# Shaping a minibinder against a DUF3055 family protein

The target is a DUF3055 family protein from Bacillaceae: MKNISYLKDEIQDAKAQFISFKGDNKRFDLVIFTSPFFSEDKIVLDLNTNKYSKLNQETIEKTSDVEHALHYNEMEADEFRLFVKPLLKSDS

The starting design is a 94-residue minibinder: SRLRRFLESFFNRFLRWLRRKGIRARVTVADLLEVGDEVVALLREGSEAGLRRAERIFYSTIKRKSPNLSESQVRWAAGQLAKNLAHDLRKAAQ

Predicted starting complex, target first:
């Protein structure tokens, strides 16, 4: 067994924003993690499916980062974007 | 039945979603339910052929019942309807 050498080993505080809302298509129970470790991105975890995606204002519009990553159909994804986009605000 | 209630809820949600996309179809939930059992059987096969057949059935139904829609709107709506229903049927089977 080899000794492990880490390229990065840091402990950081993170904010976890717990959000639940009911759309037409499903109930969303989400956690949004914010940390300087993720830079401009936030980790959005779906507590009902245990799927997550690393999202920012650009990638939340992408099918690969929402529909595919979170296993949503297009109707669910549109509702997700409506509610989650405002929570991904960036400095302006 | 459980399947009928599922389809009724799904078709209602789909038609509302179309409206939010700016597509004002005249096809009703009842119209879509008329082909519901056949489409479910095709989509449960899990094949590309079943998906295309289901899409064609939805296309014919939407085109007949929504003469106000353009050809591209009908094709897009039918494709989305089959794709999203297939997705939800797979989830319901889990």
């Amino acid at each position: 067994m080899k000794n492990i050498s880490y390229l990065k080993d840091e402990i950081q505080d993170a904010k976890a924003q717990f959000i639940s809302f009911k759309g037409d298509n499903k109930r969303f129970d989400l956690v949004i993690f914010t940390s300087p470790f993720f830079s401009e991105d936030k980790i959005v975890l779906d507590l009902n499916t245990n799927k997550y995606s690393k999202l920012n204002q650009e990638t939340i519009e992408k099918t690969s980062d929402v529909e595919h990553a979170l296993h949503y159909n297009e109707m669910e994804a549109d509702e997700f974007r409506l509610f989650v986009k405002p929570l991904l605000k960036s400095d302006s | 039945s459980r399947l009928r209630r599922f389809l009724e809820s799904f078709f209602n949600r789909f038609l509302r979603w179309l409206r939010r996309k700016g597509i004002r179809a005249r096809v009703t939930v009842a119209d879509l339910l008329e082909v519901g059992d056949e489409v479910v059987a095709l989509l449960r096969e899990g094949s590309e052929a079943g998906l295309r057949r289901a899409e064609r059935i939805f296309y014919s139904t939407i085109k007949r019942k929504s003469p106000n829609l353009s050809e591209s709107q009908v094709r897009w709506a039918a494709g989305q309807l089959a794709k999203n229903l297939a997705h939800d049927l797979r989830k319901a089977a889990q």

The site comprises the target's loop residues Asp24, Asn25, His71, Tyr72 and Asn73 and its helical residues Glu74, Met75, Glu76, Asp78 and Glu79. The binder faces it with helices 1 and 4. All structures here are modelled, and each effect on binding comes from computation rather than experiment.

Every trial mutates the best design so far, called the parent, and is compared with it.

## The acidic helix and its neighboring loop

Trial 1. What happens when the binder's lysine 91, in helix 4, changes to arginine?

Result: Predicted binding is about the same, and the parent stays. Lys91 forms a salt bridge with the target's Glu76 and a hydrogen bond to the backbone of His71. Arginine keeps the bridge but not the hydrogen bond, so either positive side chain seems adequate here.

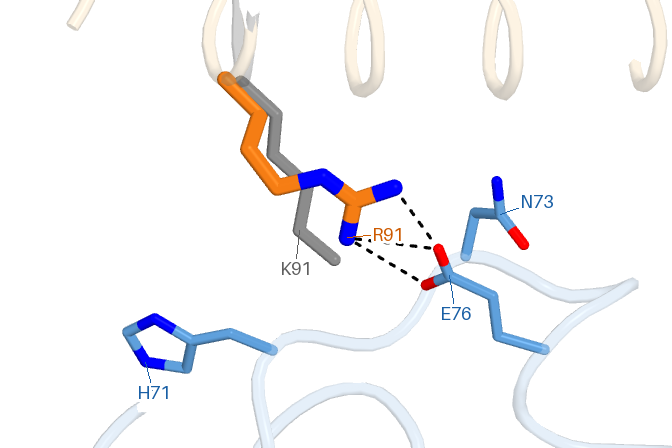
Lysine 91 to arginine near the target's His71, Asn73 and Glu76, with the old side chain gray, the new one orange and target residues blue. These views use one predicted model apiece and draw its polar contacts as dashes; the text follows the consensus of the predictions, so the two can differ.

Trial 2. How does the binder respond to changing lysine 21, in helix 1, to glutamate?

Result: The predicted effect is negative, so the mutation is dropped. Lys21 makes a salt bridge with the target's Asp78, whereas the mutant cannot be placed reliably on the target. Reversing the charge probably turns attraction into repulsion.

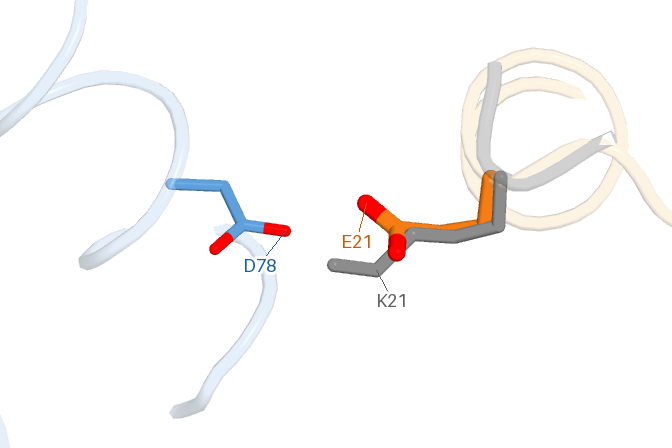
Lysine 21 to glutamate, with the target's Asp78.

Trial 3. What follows from changing serine 9 to glycine in helix 1 and histidine 87 to phenylalanine in helix 4?

Result: The pair is predicted to be roughly neutral and is not kept. Neither residue at position 9 touches the target consistently. His87 hydrogen-bonds to the backbone of the target's His71 and rests against Tyr72 and Asn73. Phenylalanine gives up that bond but lies against all three residues, which may be an even trade.

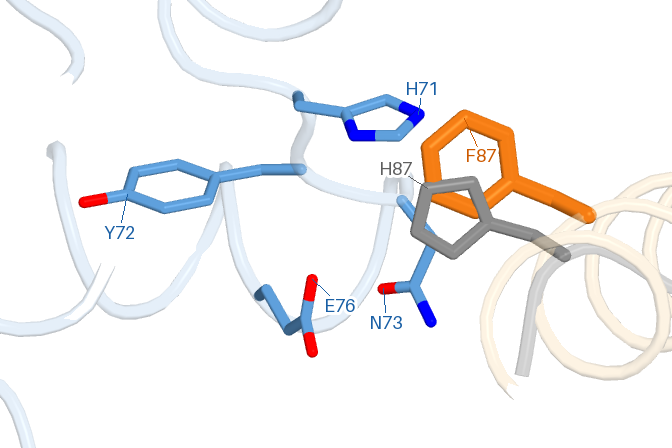
Histidine 87 to phenylalanine, with the target's His71, Tyr72, Asn73 and Glu76.

Trial 4. What is the effect of leucine 81 to valine, in helix 4?

Result: The prediction hardly moves, and the parent stands. Neither side chain makes lasting contact with the target, which likely explains why the smaller one is tolerated.

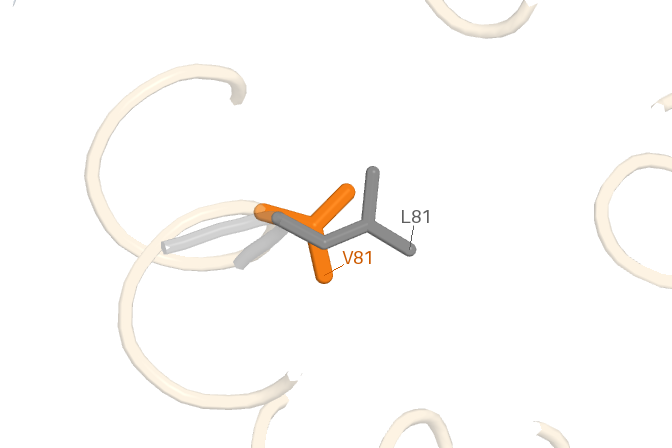
Leucine 81 to valine, with no target residue near enough to be drawn.

Trial 5. How does the binder fare with lysine 21 to tyrosine plus aspartate 88 to asparagine, in helix 4?

Result: It is predicted to bind far more weakly, with no dependable pose, and is discarded. Tyrosine cannot reproduce Lys21's salt bridge to the target's Asp78. Asp88 hydrogen-bonds to the target's Asn73 while sitting near the like-charged Glu76. Asparagine removes that charge, but its effect cannot be separated from the tyrosine's.

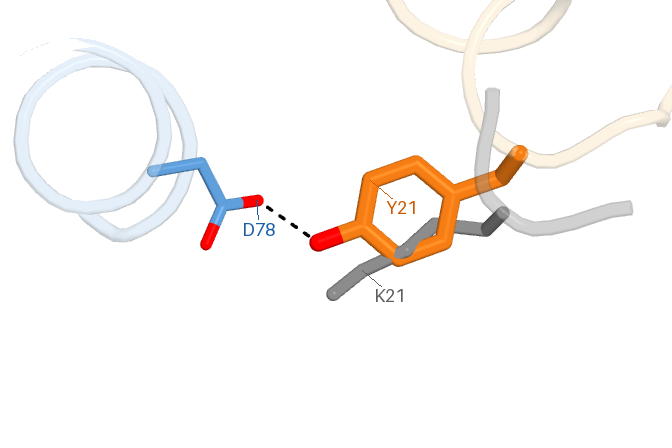
Lysine 21 to tyrosine, with the target's Asp78.

## Around the target's Met75

Trial 6. What comes of two helix 1 mutations, phenylalanine 14 to isoleucine and arginine 16 to glutamate?

Result: The predicted effect is negative, and both are set aside. In the parent, Phe14 lies against the target's Met75 and Arg16 forms a salt bridge with Asp24. The mutant's placement is uncertain. Losing the flat ring, facing one acid with another, or both could be responsible.

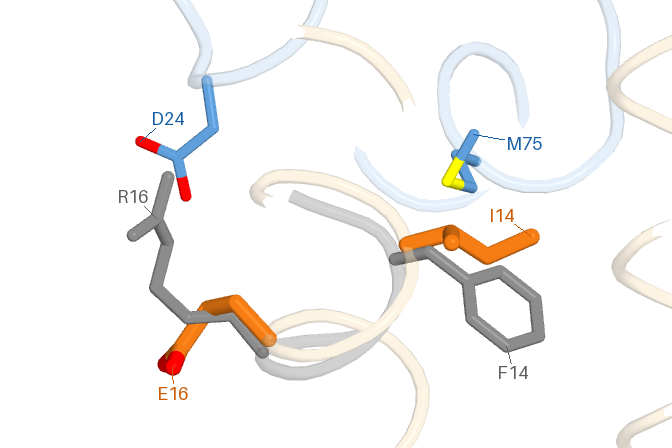
Phenylalanine 14 to isoleucine and arginine 16 to glutamate, with the target's Asp24 and Met75.

Trial 7. What does asparagine 84 to glutamate do in helix 4?

Result: This binder is predicted to bind more weakly and is not retained. Asn84 fits against the target's Asn73 and Met75 and hydrogen-bonds to the backbone of Glu74. With glutamate, no trustworthy pose emerges. It is longer, negative and unable to donate a hydrogen bond, all plausible drawbacks beside this acidic helix.

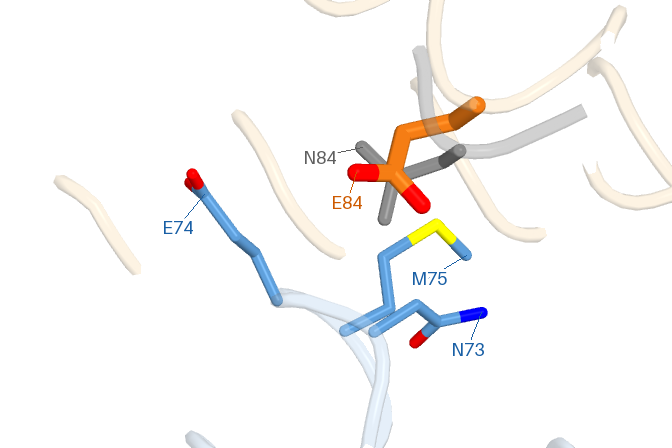
Asparagine 84 to glutamate, with the target's Asn73, Glu74 and Met75.

Trial 8. What happens in helix 4 with lysine 83 to glutamate and histidine 87 to tyrosine?

Result: Predicted binding weakens, so the parent remains. Lys83 lies along the target's Glu74 and forms a salt bridge with it, while His87 meets the loop from His71 to Asn73. The mutant has no well-defined position. Repulsion from Glu74 is a reasonable suspect, but the tyrosine may also contribute.

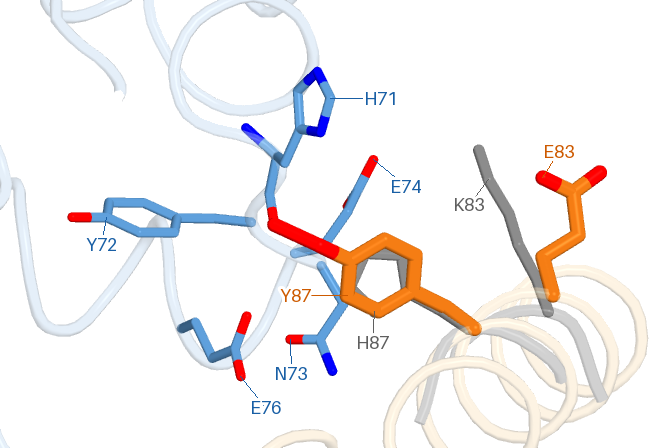
Histidine 87 to tyrosine and lysine 83 to glutamate, with the target's His71, Tyr72, Asn73, Glu74 and Glu76.

Trial 9. How does phenylalanine 10 to leucine, in helix 1, affect the design?

Result: The predicted effect is negative, and Phe10 stays. Its ring presses against the target's Met75, and the leucine variant yields no reliable complex. Methionine often pairs well with aromatic rings, so hydrophobicity alone may not be enough here.

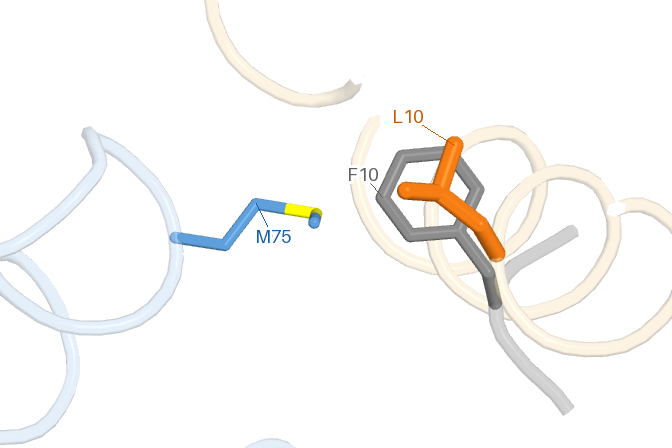
Phenylalanine 10 to leucine, with the target's Met75.

## Between the target's Asp24 loop and its helix

Trial 10. What follows from arginine 13 to alanine, in helix 1, together with lysine 91 to arginine?

Result: The binder is predicted to bind more tightly and becomes the parent, carrying both mutations forward. Arg13 lies against the target's Asp24 and Asn25 and hydrogen-bonds to Asn25. Alanine still touches both, and the binder's Ser9 now bonds to Asn25 instead. Arg91 preserves lysine's links to the target's Glu76 and His71 backbone.

Because Arg91 alone makes little difference in trial 1, the alanine is the likelier source of the gain, perhaps by letting the loop settle more comfortably. It is not tested alone, however, and the two may cooperate.

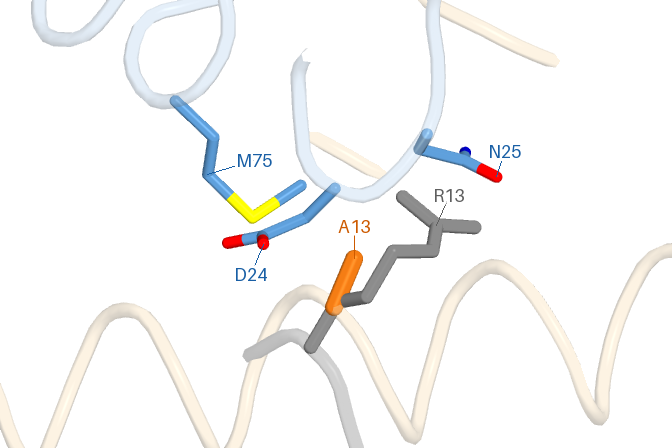
Arginine 13 to alanine, with the target's Asp24, Asn25 and Met75.

Trial 11. In this parent, what does aspartate 88 to glutamine do?

Result: The predicted effect is negative, and aspartate is retained. Glutamine replaces the hydrogen bond to the target's Asn73 with one to Glu76, removing the like-charge pairing. The binder's Asn84 gains contacts with Asn73 and Met75, and its His87 bonds to Glu76.

However, the binder's Phe10 leaves the target's Met75, Ala13 leaves Asn25, and Lys83 loses its bridge to Glu74. The longer side chain seems to shift the interface at a net cost.

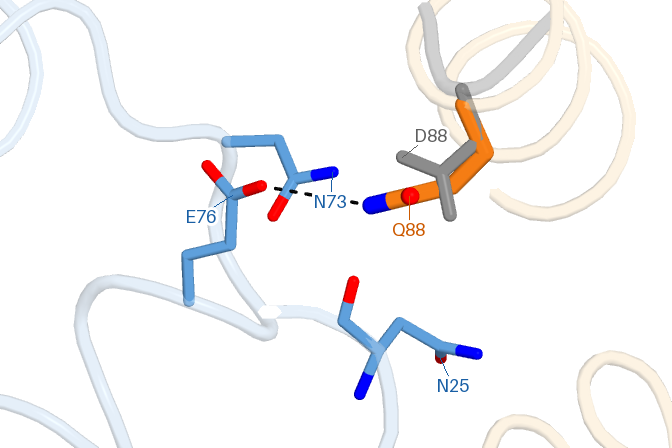
Aspartate 88 to glutamine, with the target's Asn25, Asn73 and Glu76 and the old binder laid onto the new pose.

Trial 12. What about arginine 20 to lysine, in helix 1, combined with aspartate 88 to serine?

Result: Weaker binding is predicted, and neither mutation is kept. In this parent Arg20 forms salt bridges with the target's Asp24 and Glu79, whereas lysine only grazes Asp24. Ser88 brushes the target's Asn25 and Asn73 without aspartate's hydrogen bond. The binder's Asn84 gains contact with Met75, but its Arg91 approaches the target's like-charged Lys26. Either shortened side chain could account for the loss.

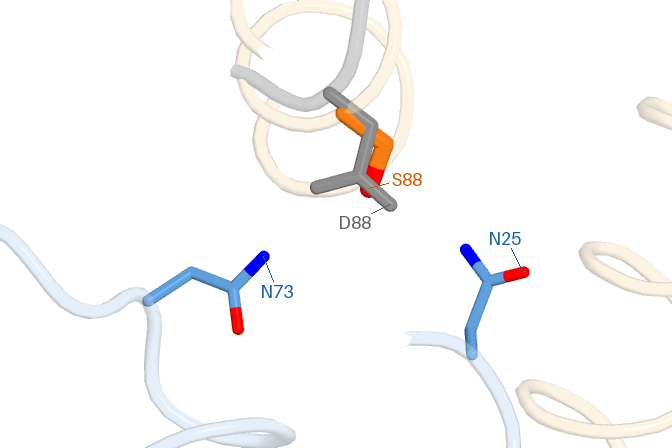
Aspartate 88 to serine, with the target's Asn25 and Asn73 and the old binder laid onto the new pose.

Trial 13. How does the design fare with phenylalanine 14 to alanine and lysine 83 to glutamine?

Result: It is predicted to bind more weakly, leaving the parent in place. Alanine scarcely reaches the target's Met75, which the ring contacted, and glutamine trades the Glu74 salt bridge for no stable contact. Both losses may matter, in unknown shares.

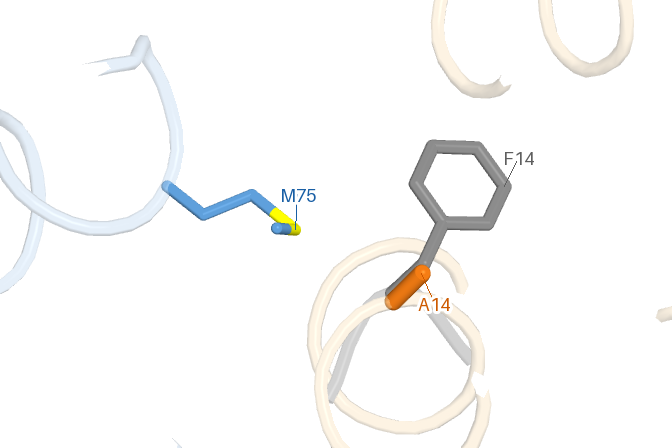
Phenylalanine 14 to alanine, with the target's Met75.

## The target's two loops and nearby contacts

Trial 14. What is the effect of histidine 87 to phenylalanine on its own?

Result: The predicted effect is positive, and this design becomes the parent. By now His87 touches the target's Tyr72 and Asn73 without bonding to His71. Phenylalanine covers all three, and the binder's Arg91 also settles against His71, although its Asn84 loses contact with Asn73. Unlike in trial 3, there is no hydrogen bond to sacrifice, which may let the broader packing pay off.

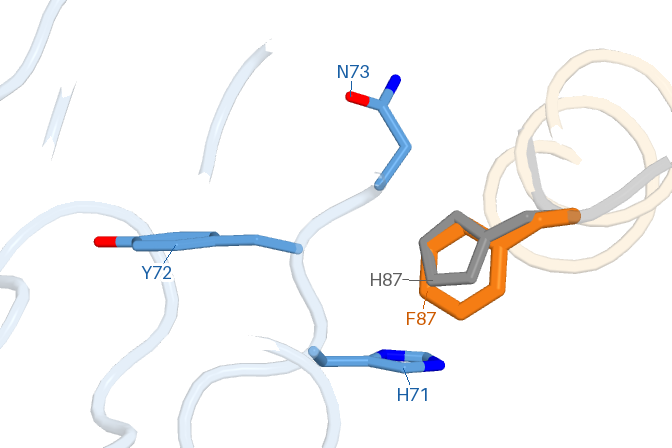
Histidine 87 to phenylalanine, with the target's His71, Tyr72 and Asn73.

Trial 15. What happens when phenylalanine 87 changes to leucine?

Result: Predicted binding is much weaker, so phenylalanine stays. The ring spans the target's His71, Tyr72 and Asn73, but with leucine the binder finds no convincing pose. A branched side chain probably fits this loop less well than a flat one.

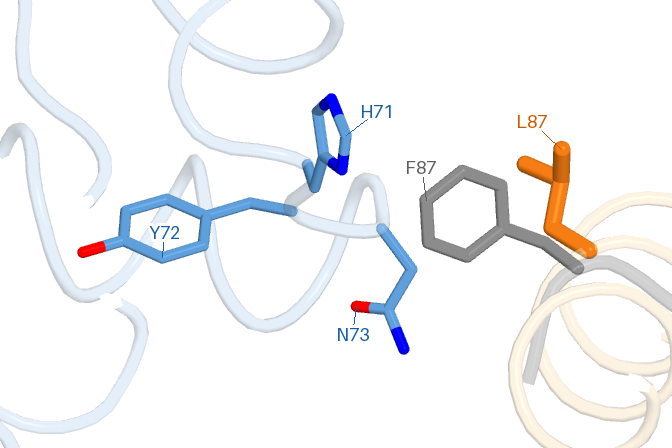
Phenylalanine 87 to leucine, with the target's His71, Tyr72 and Asn73.

Trial 16. What comes of changing both phenylalanine 14 and lysine 83 to histidine?

Result: The predicted effect is strongly negative, and the pair is rejected. The parent's contacts with the target's Met75 and Glu74 give way to an unresolved pose. Histidine is more polar than phenylalanine and, unlike lysine, mostly uncharged, so it may suit neither role.

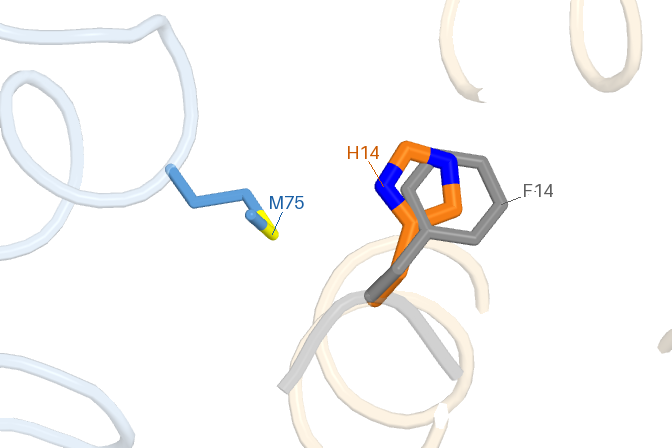
Phenylalanine 14 to histidine, with the target's Met75.

Trial 17. How does phenylalanine 87 to tyrosine compare?

Result: The mutant is predicted to bind far more weakly and is dropped. Tyrosine retains the contacts with the target's His71, Tyr72 and Asn73 and adds a hydrogen bond to the His71 backbone, while the binder's Arg91 stops resting against His71. The hydroxyl may be awkward to accommodate, but the contacts do not explain so large a loss.

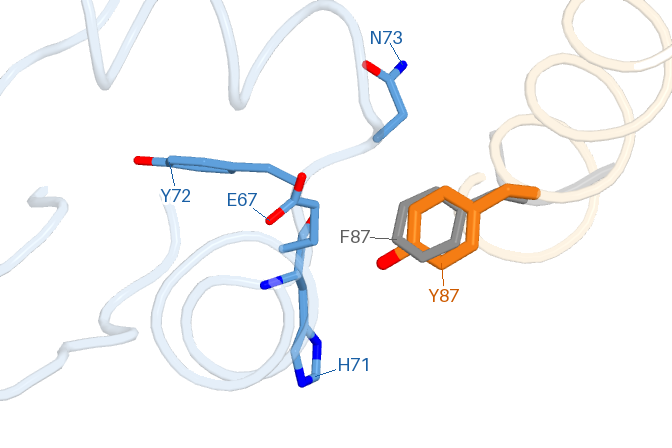
Phenylalanine 87 to tyrosine, with the target's Glu67, His71, Tyr72 and Asn73.

Trial 18. What does serine 9 to glycine do in this parent?

Result: The binder is predicted to bind much more tightly, and the mutation is kept. Ser9 hydrogen-bonds to the target's Asn25, whereas glycine only skims it, and the binder's Ala13 also loses contact with Asn25. Fewer contacts do not readily explain the gain, though extra room for the loop might. Background evidently matters, since glycine and Phe87 together make little predicted difference in trial 3, before Ala13 and Arg91 are present.

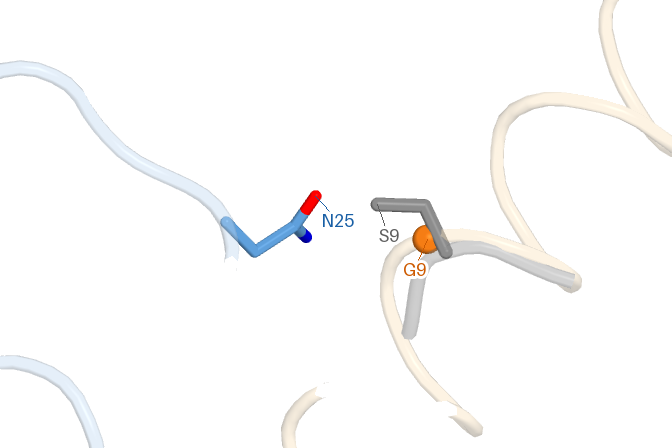
Serine 9 to glycine, with the target's Asn25.

## What this target wants from a binder

The best design overall comes from trial 18: SRLRRFLEGFFNAFLRWLRRKGIRARVTVADLLEVGDEVVALLREGSEAGLRRAERIFYSTIKRKSPNLSESQVRWAAGQLAKNLAFDLRRAAQ

It carries serine 9 to glycine, arginine 13 to alanine, histidine 87 to phenylalanine and lysine 91 to arginine. Its interface is modelled with confidence, and it is predicted to bind far more tightly than the starting design.

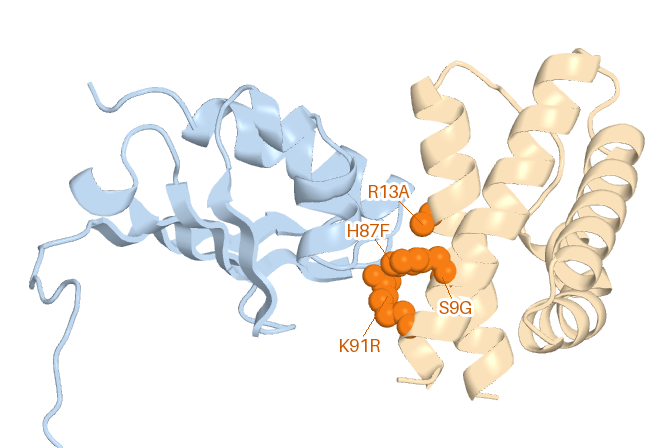
The final complex, with the target pale blue, the binder pale orange and the side chains that differ from the start as orange spheres.

The predictions favor aromatic rings around the target's Met75, supplied by the binder's Phe10, Phe14 and Trp17. Only Phe10 is tested alone. Phe14 is always mutated alongside another residue, and Trp17, which also hydrogen-bonds to the target's Asp78, is never changed. Against the target's loop from His71 to Asn73, they favor phenylalanine at binder position 87.

They also favor positive side chains facing the target's acids. The binder's Arg16 meets Asp24, Arg20 meets Asp24 and Glu79, Lys21 meets Asp78, Lys83 meets Glu74, and Arg91 meets Glu76. Evidence for positions 16, 20 and 83 comes from paired mutations only. The binder's short polar Asn84 and Asp88 supply hydrogen bonds to the target's Glu74 backbone and Asn73, respectively. Near the target's Asp24 and Asn25, small residues at binder positions 9 and 13 are preferred in the final background.

The predictions argue against glutamate at binder positions 21 and 84, leucine at 10 or 87, tyrosine at 87, and glutamine at 88, even where a replacement adds a hydrogen bond or relieves a like-charge pairing.